User: What surface of the ATP synthase epsilon chain does this nanobody cover?

Target: MAATSALTVSVVAADKEVWSGQASIVIAKTTEGEIGILPGHEPMLALLAQGEIEVRITPLDGPKVSVSADNGFLSVENNNVAIVAALAELVS

Starting nanobody: QVQLVESGGGVVQPGRSLRLSCAASGFTIIGYFLGWYRQAPGKQRELVARILGNGDYINYADSVKGRFTISRDNSKNTMYLQMNSLKPEDTAVYYCAATKPGYPFSRPDYWGQGTQVTVSS

Folding the sequences together gives this model.
């Protein structure tokens, strides 16, 4: 059974993948404000807000995940969400 | 076409409770981020609480955590805000709002017309 109604999330810092998994929602603060991404979203690219910001991920299974990211961007396409930042680390 | 209608506001004494309702028509709330905002006289509109229509995400302003509870009833296409332990600082016009995924929460696609909440003796 495919998880076709889920996001495939990858959080990558300059030197490593910080987190990856299947999720129902990603919340991030962009230069335009805080946004939420759900499965089925149109292709999109957004710059993360200046400074250290929190990206919150709700995995399909397991507890919510928070990632602290700095100097990065978020991209969405075909339910793939990539969060790429110069610095990123798991917070919880 | 698309409407958000708030109800349940009123005048109450400090320490009392109110429950606000926001009924949506013209769209289903499941696919939207729904929120309650408030605006006191002379102040900027501020977020109170936000909920994703399917229940996966809830967020509260620090000033209302532990006192307010946001919820939804998808069968009635309605969002609620239970406001307990009300304080004079909670006096404001309360608005419900809906935002499409991928759009800034601070700039909702739809707003209600507001319902007044006044907390005073």
């Amino acid at each position: 059974m495919a998880a076709t109604s889920a996001l495939t999330v990858s959080v990558v810092a300059a030197d490593k993948e910080v987190w990856s998994g299947q999720a129902s929602i990603v919340i991030a603060k962009t230069t335009e404000g805080e946004i939420g991404i759900l499965p089925g979203h149109e292709p999109m690219l957004a710059l993360l807000a200046q400074g250290e910001i929190e990206v919150r991920i709700t995995p399909l299974d397991g507890p919510k995940v928070s990632v602290s990211a700095d100097n990065g961007f978020l991209s969405v396409e075909n339910n793939n969400v990539a969060i790429v930042a110069a610095l990123a680390e798991l917070v919880s | 076409q698309v409407q958000l209608v708030e109800s349940g506001g009123g005048v109450v004494q400090p320490g009392r409770s109110l429950r606000l309702s926001c009924a949506a028509s013209g769209f289903t709330i499941i696919g939207y981020f729904l929120g309650w905002y408030r605006q006191a006289p002379g102040k900027q509109r501020e977020l109170v609480a936000r909920i994703l229509g399917n229940g996966d995400y809830i967020n509260y302003a620090d000033s209302v955590k532990g006192r307010f509870t946001i919820s939804r009833d998808n069968s009635k296409n309605t969002m609620y805000l239970q406001m307990n332990s009300l304080k004079p600082e909670d006096t404001a016009v309360y608005y419900c709002a809906a935002t499409k995924p991928g759009y800034p929460f601070s700039r909702p696609d739809y707003w209600g017309q507001g319902t007044q909440v006044t907390v005073s003796s």

Expert: It covers strands and loops where the target's hydrophobic I25, I27, I35 and L38 lie near acidic E32 and E34. The nanobody's third binding loop, CDR3, pairs its backbone with target E34 and G36. Numbering is sequential along each chain, with no antibody scheme. All structures and binding effects here are computed, not measured.

User: The first round makes the binder mutation D56A, in CDR2, where the aspartate hydrogen-bonds to target S24. What happens?

Expert: It is predicted to be strongly deleterious, and no reliable pose emerges. Alanine cannot make that bond, which may be an important anchor at this stage. The starting nanobody remains the working design.

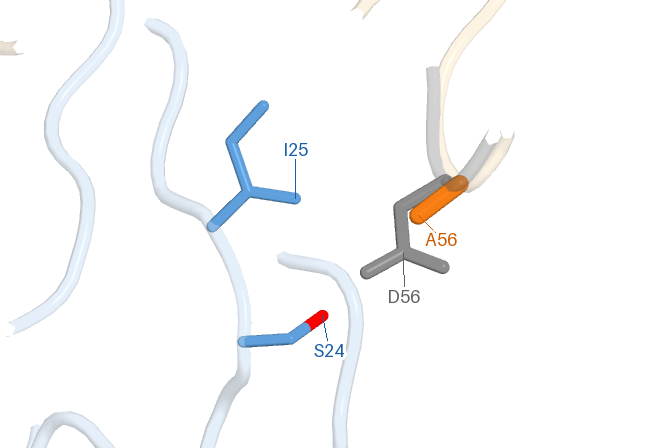
D56A laid onto the earlier pose, with the old side chain gray, the new one orange, and target S24 and I25 blue. The close-ups each come from a single predicted structure, whose polar contacts are dashed; a bond that most other predictions lack is treated as absent in the text.

User: In CDR1, binder F33 rests against target I25, G36 and L38. What about F33H?

Expert: The prediction is severely damaging, with the binder's placement uncertain, so F33 stays. In this design, the smaller, more polar ring may give up hydrophobic contact without compensation.

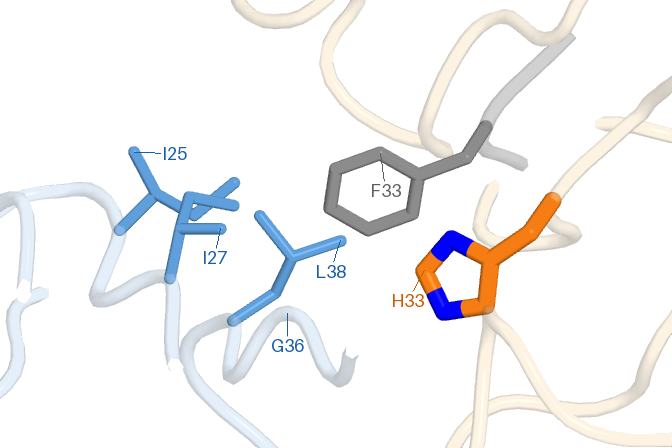
F33H with target I25, I27, G36 and L38.

User: Suppose Y57D, P101Q and F105L come together. Binder Y57 touches target I27. Binder P101 touches target L38 and makes a backbone hydrogen bond to H41. Binder F105 covers target I27, E34, I35 and G36, pairing backbones with E34.

Expert: The combination is predicted to be beneficial and becomes the working design. D57 still touches target I27 and adds a salt bridge to R56. Q101 hydrogen-bonds to the backbone of target L38 and lies against L38 and H41. L105 keeps the backbone pairing and touches target E34 and I35, while binder D56 gains contact with target I25. The new polar links may outweigh the lost aromatic packing, but no single mutation can take the credit.

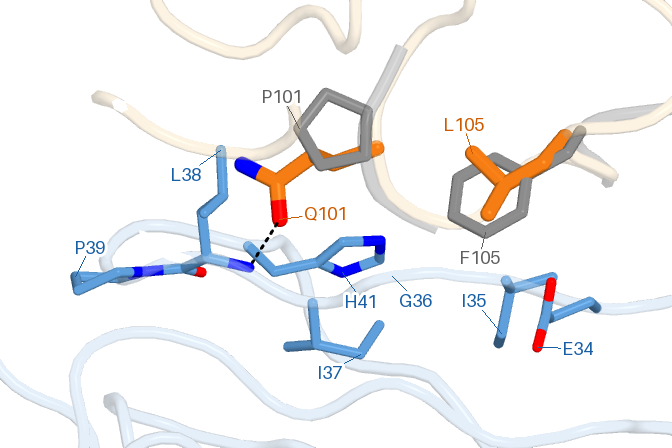
P101Q and F105L with target E34 through P39 and H41.

User: Binder R50 starts out in a salt bridge with target E34 but now only grazes it. How does R50N fare?

Expert: It is predicted to be neutral. Asparagine makes no lasting contact, suggesting that the arginine contributes little by now. The working design keeps R50.

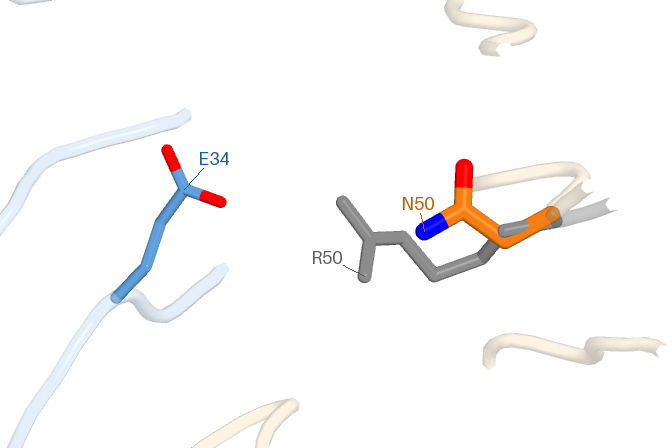
R50N beside target E34.

User: And F33Y, where the binder's phenylalanine still meets target I25, G36 and L38?

Expert: That is predicted to be highly deleterious and is dropped. No dependable pose shows why, though the added hydroxyl may lack room.

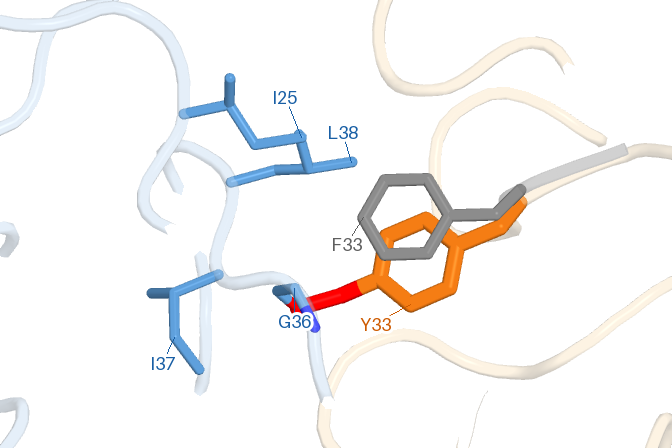
F33Y with target I25, G36, I37 and L38.

User: Binder L105 touches target E34 and I35 and pairs backbones with E34. What does L105V do?

Expert: Valine is predicted to be damaging, so leucine stays. The contacts with target E34 survive, but the one with I35 disappears, probably because the shorter side chain cannot reach it.

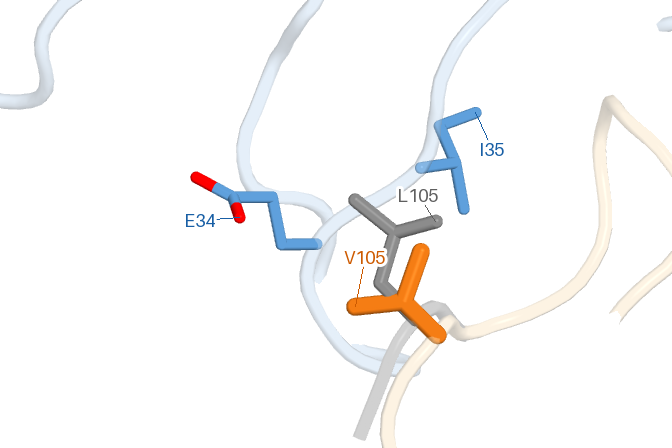
L105V beside target E34 and I35.

User: What if F33W replaces the binder ring lying on target I25, G36 and L38?

Expert: A large deleterious effect is predicted, with no settled pose. Tryptophan may be too bulky so near the target backbone. F33 is retained.

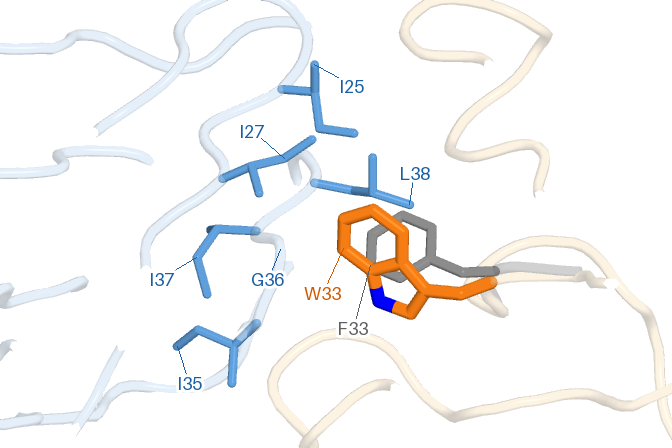
F33W with target I25, I27 and I35 through L38.

User: Binder D57 touches target I27 and forms a salt bridge with target R56. How about D57K?

Expert: It is predicted to be very damaging, and D57 stays. The binder cannot be placed reliably, but reversing the charge plausibly turns attraction to target R56 into repulsion.

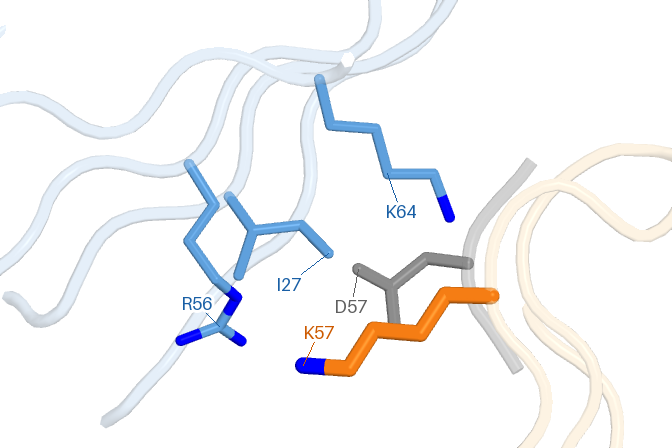
D57K with target I27, R56 and K64.

User: Does F33L change things at the binder's contact with target I25, G36 and L38?

Expert: Leucine is predicted to be deleterious, though less so than tyrosine or tryptophan, and is not adopted. Its pose is uncertain. Hydrophobicity alone seems insufficient here, and a compact, flat ring may fit better.

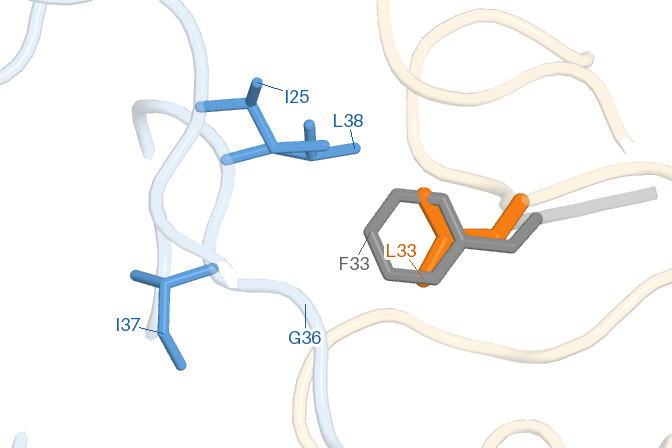
F33L with target I25, G36, I37 and L38.

User: In CDR2, binder L52 leans on target I27. What comes of L52Y?

Expert: The mutation is predicted to be damaging, leaving the working design unchanged. Tyrosine touches target I25 and I27 and hydrogen-bonds to E34, but binder D56 and D57 lose their contacts with target I25 and I27, respectively. The ring appears to gain its place at its neighbours' expense.

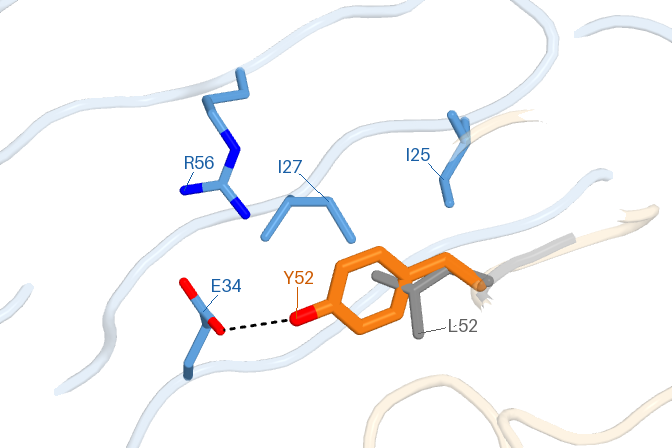
L52Y with target I25, I27, E34 and R56.

User: What about F33H on the current working design, where binder F33 contacts target I25, G36 and L38?

Expert: This time it is predicted to be advantageous, and it is carried forward. Histidine gives up target I25, keeps G36 and L38, and hydrogen-bonds to the G36 backbone. Binder Q101 also gains a bond to the backbone of target P39. Only Y57D, P101Q and F105L distinguish this from the earlier attempt, so together they may position the ring where its polarity is useful.

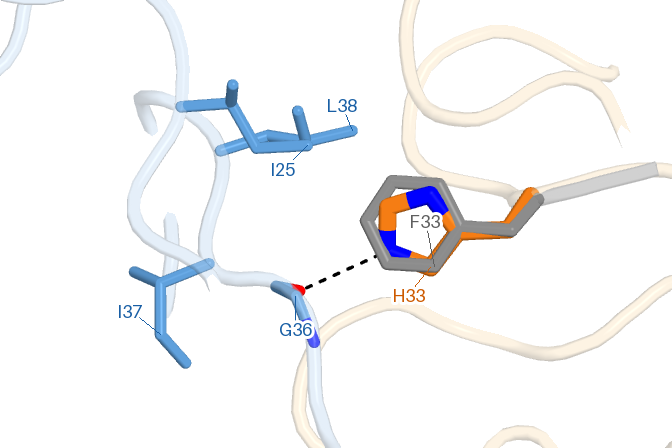
F33H with target I25, G36, I37 and L38.

User: With binder H33 in place, L52 still touches target I27. How does L52Y fare here?

Expert: It is predicted to be strongly beneficial and joins the working design. Tyrosine again covers target I25 and I27, but now hydrogen-bonds to R56. Binder N54 gains a hydrogen bond to target S24 and contact with S24 and I25. Meanwhile, binder D56 loses its links to those residues, and D57 loses its salt bridge to target R56.

The two L52Y variants differ only at binder position 33, so the benefit depends on the histidine. Perhaps, by vacating target I25, it lets the tyrosine and the rest of CDR2 settle more favorably.

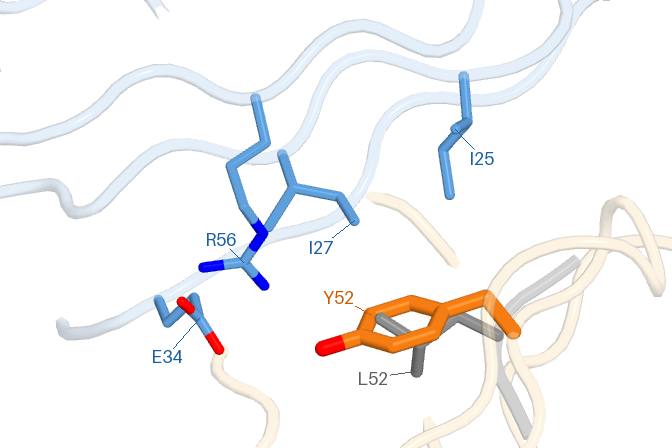
L52Y with target I25, I27, E34 and R56.

User: Binder Q101 bonds to the backbone of target L38 and P39 and touches L38 and H41. What does Q101L do?

Expert: The predicted effect is severely deleterious, with no trustworthy pose, so Q101 remains. Leucine's side chain cannot form hydrogen bonds, which likely costs the binder its hold on this loop.

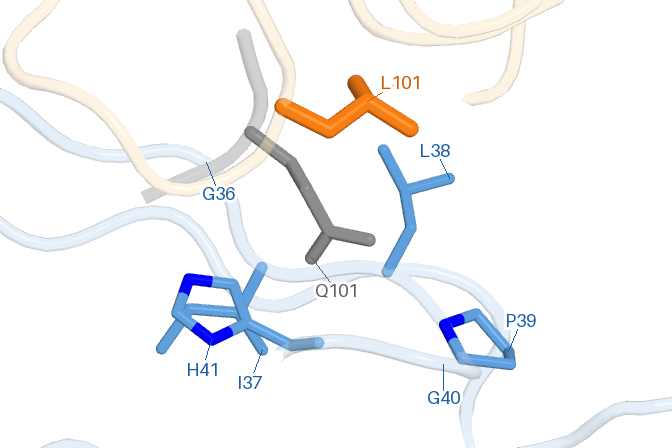
Q101L beside target G36 through H41.

User: This round combines N54S, P104L and R107L. Binder N54 bonds to target S24 and touches S24 and I25. Binder P104 rests on target E32, with which binder R107 forms a salt bridge. What is the result?

Expert: Together they are predicted to be highly damaging, and none is kept. S54 and L107 have no stable target contacts, and L104 only brushes target E34 and I35. Binder D57 regains its salt bridge to target R56 but loses a hydrogen bond to T58, while binder Q101 loses its bond to target P39. Lost polar links probably matter, though the blame cannot be divided among the mutations.

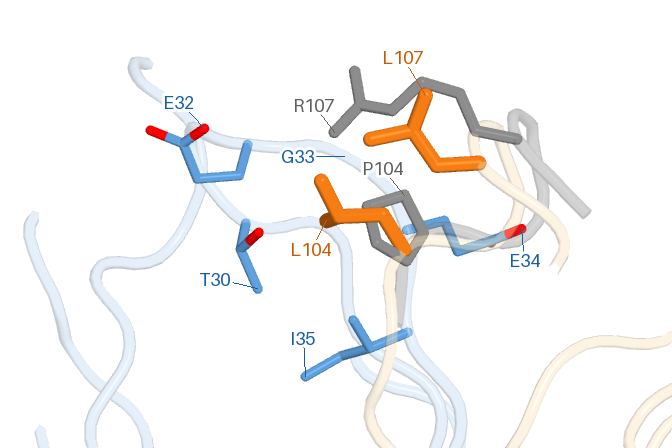
P104L and R107L with target T30 and E32 through I35.

User: Binder Y52 covers target I25 and I27 and bonds to R56. What about Y52W?

Expert: Tryptophan is predicted to be strongly deleterious, so tyrosine stays. The larger ring spreads over target I25, I27, E34, I35 and G36 but lacks the bond to R56. Binder N54 loses target S24 and I25, while binder D56 recovers them and adds a backbone hydrogen bond to target T58. Broader contact apparently cannot replace the arrangement that tyrosine supports.

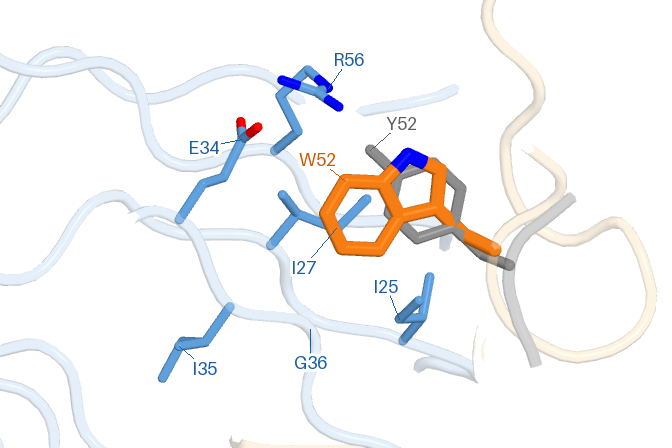
Y52W with target I25, I27, E34, I35, G36 and R56.

User: Binder Y103 only skims target E34 and I35. How does Y103P turn out?

Expert: It is predicted to be very damaging and is set aside. Proline touches target I35 and M44. Binder N54 loses target S24 and I25, although binder D56 regains target I25 and binder D57 its salt bridge to target R56. The local contacts do not explain the loss, but proline may constrain CDR3 and shift the whole binder.

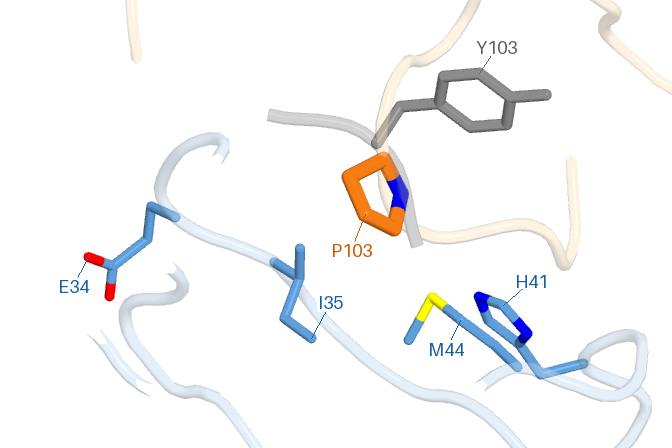
Y103P with target E34, I35, H41 and M44.

User: And Y32G in CDR1, where the binder's tyrosine makes only glancing contact with target L38?

Expert: A large deleterious effect is predicted, without a reliable pose, and Y32 is retained. So slight a contact hardly accounts for that. Glycine may instead loosen the loop that presents binder H33.

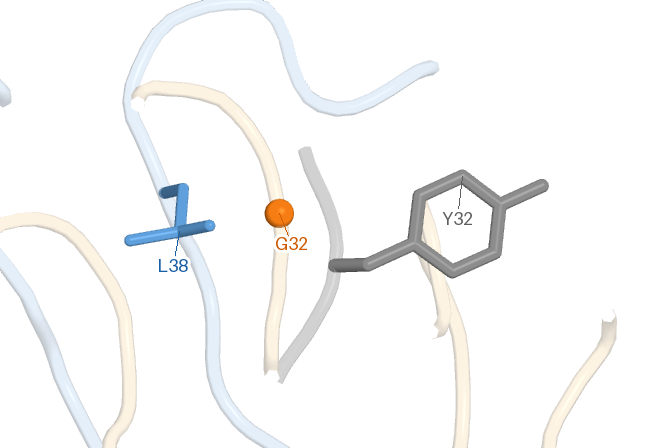
Y32G beside target L38.

User: Which design comes out best overall?

Expert: The one carrying F33H, L52Y, Y57D, P101Q and F105L. Together these are predicted to be strongly advantageous over the start, with a confidently modelled interface.

Its sequence: QVQLVESGGGVVQPGRSLRLSCAASGFTIIGYHLGWYRQAPGKQRELVARIYGNGDDINYADSVKGRFTISRDNSKNTMYLQMNSLKPEDTAVYYCAATKQGYPLSRPDYWGQGTQVTVSS

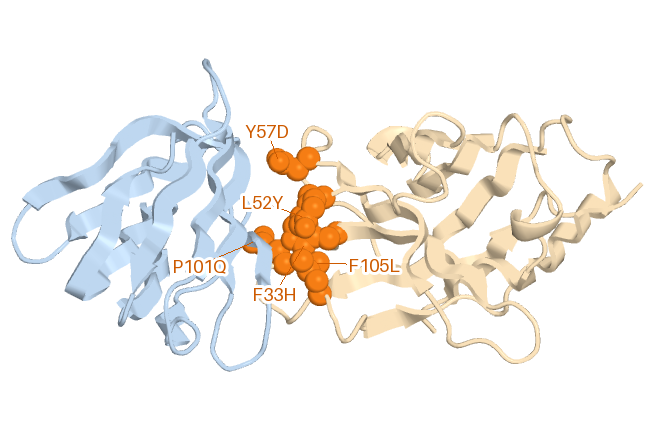
The whole final complex, with the target pale blue, the binder pale orange, and side chains that differ from the start as orange spheres.

User: What does this target want from a binder?

Expert: The predictions favor hydrogen bonds to its exposed backbone, with closely fitted packing alongside. Binder H33 and the G102 backbone engage target G36, binder Q101 reaches target L38 and P39, and the binder's L105 backbone pairs with target E34. At the edge, binder P104 and a positive R107 meet target E32.

In CDR2, they favor a tyrosine at binder 52 that covers target I25 and I27 while bonding to R56, a polar N54 facing target S24, and an acidic D57. In the best design, that aspartate bonds to target T58 and forms a salt bridge with target K64, to which binder D56 also makes a backbone hydrogen bond.

In the backgrounds tried, the predictions disfavor larger rings or leucine at binder 33, tryptophan at 52, alanine at 56, lysine at 57, leucine at 101 and valine at 105. They also disfavor glycine at 32 and proline at 103, where the original side chains scarcely meet the target. Context matters too: binder H33 is favored only after the combined changes at 57, 101 and 105, and Y52 only once H33 is present.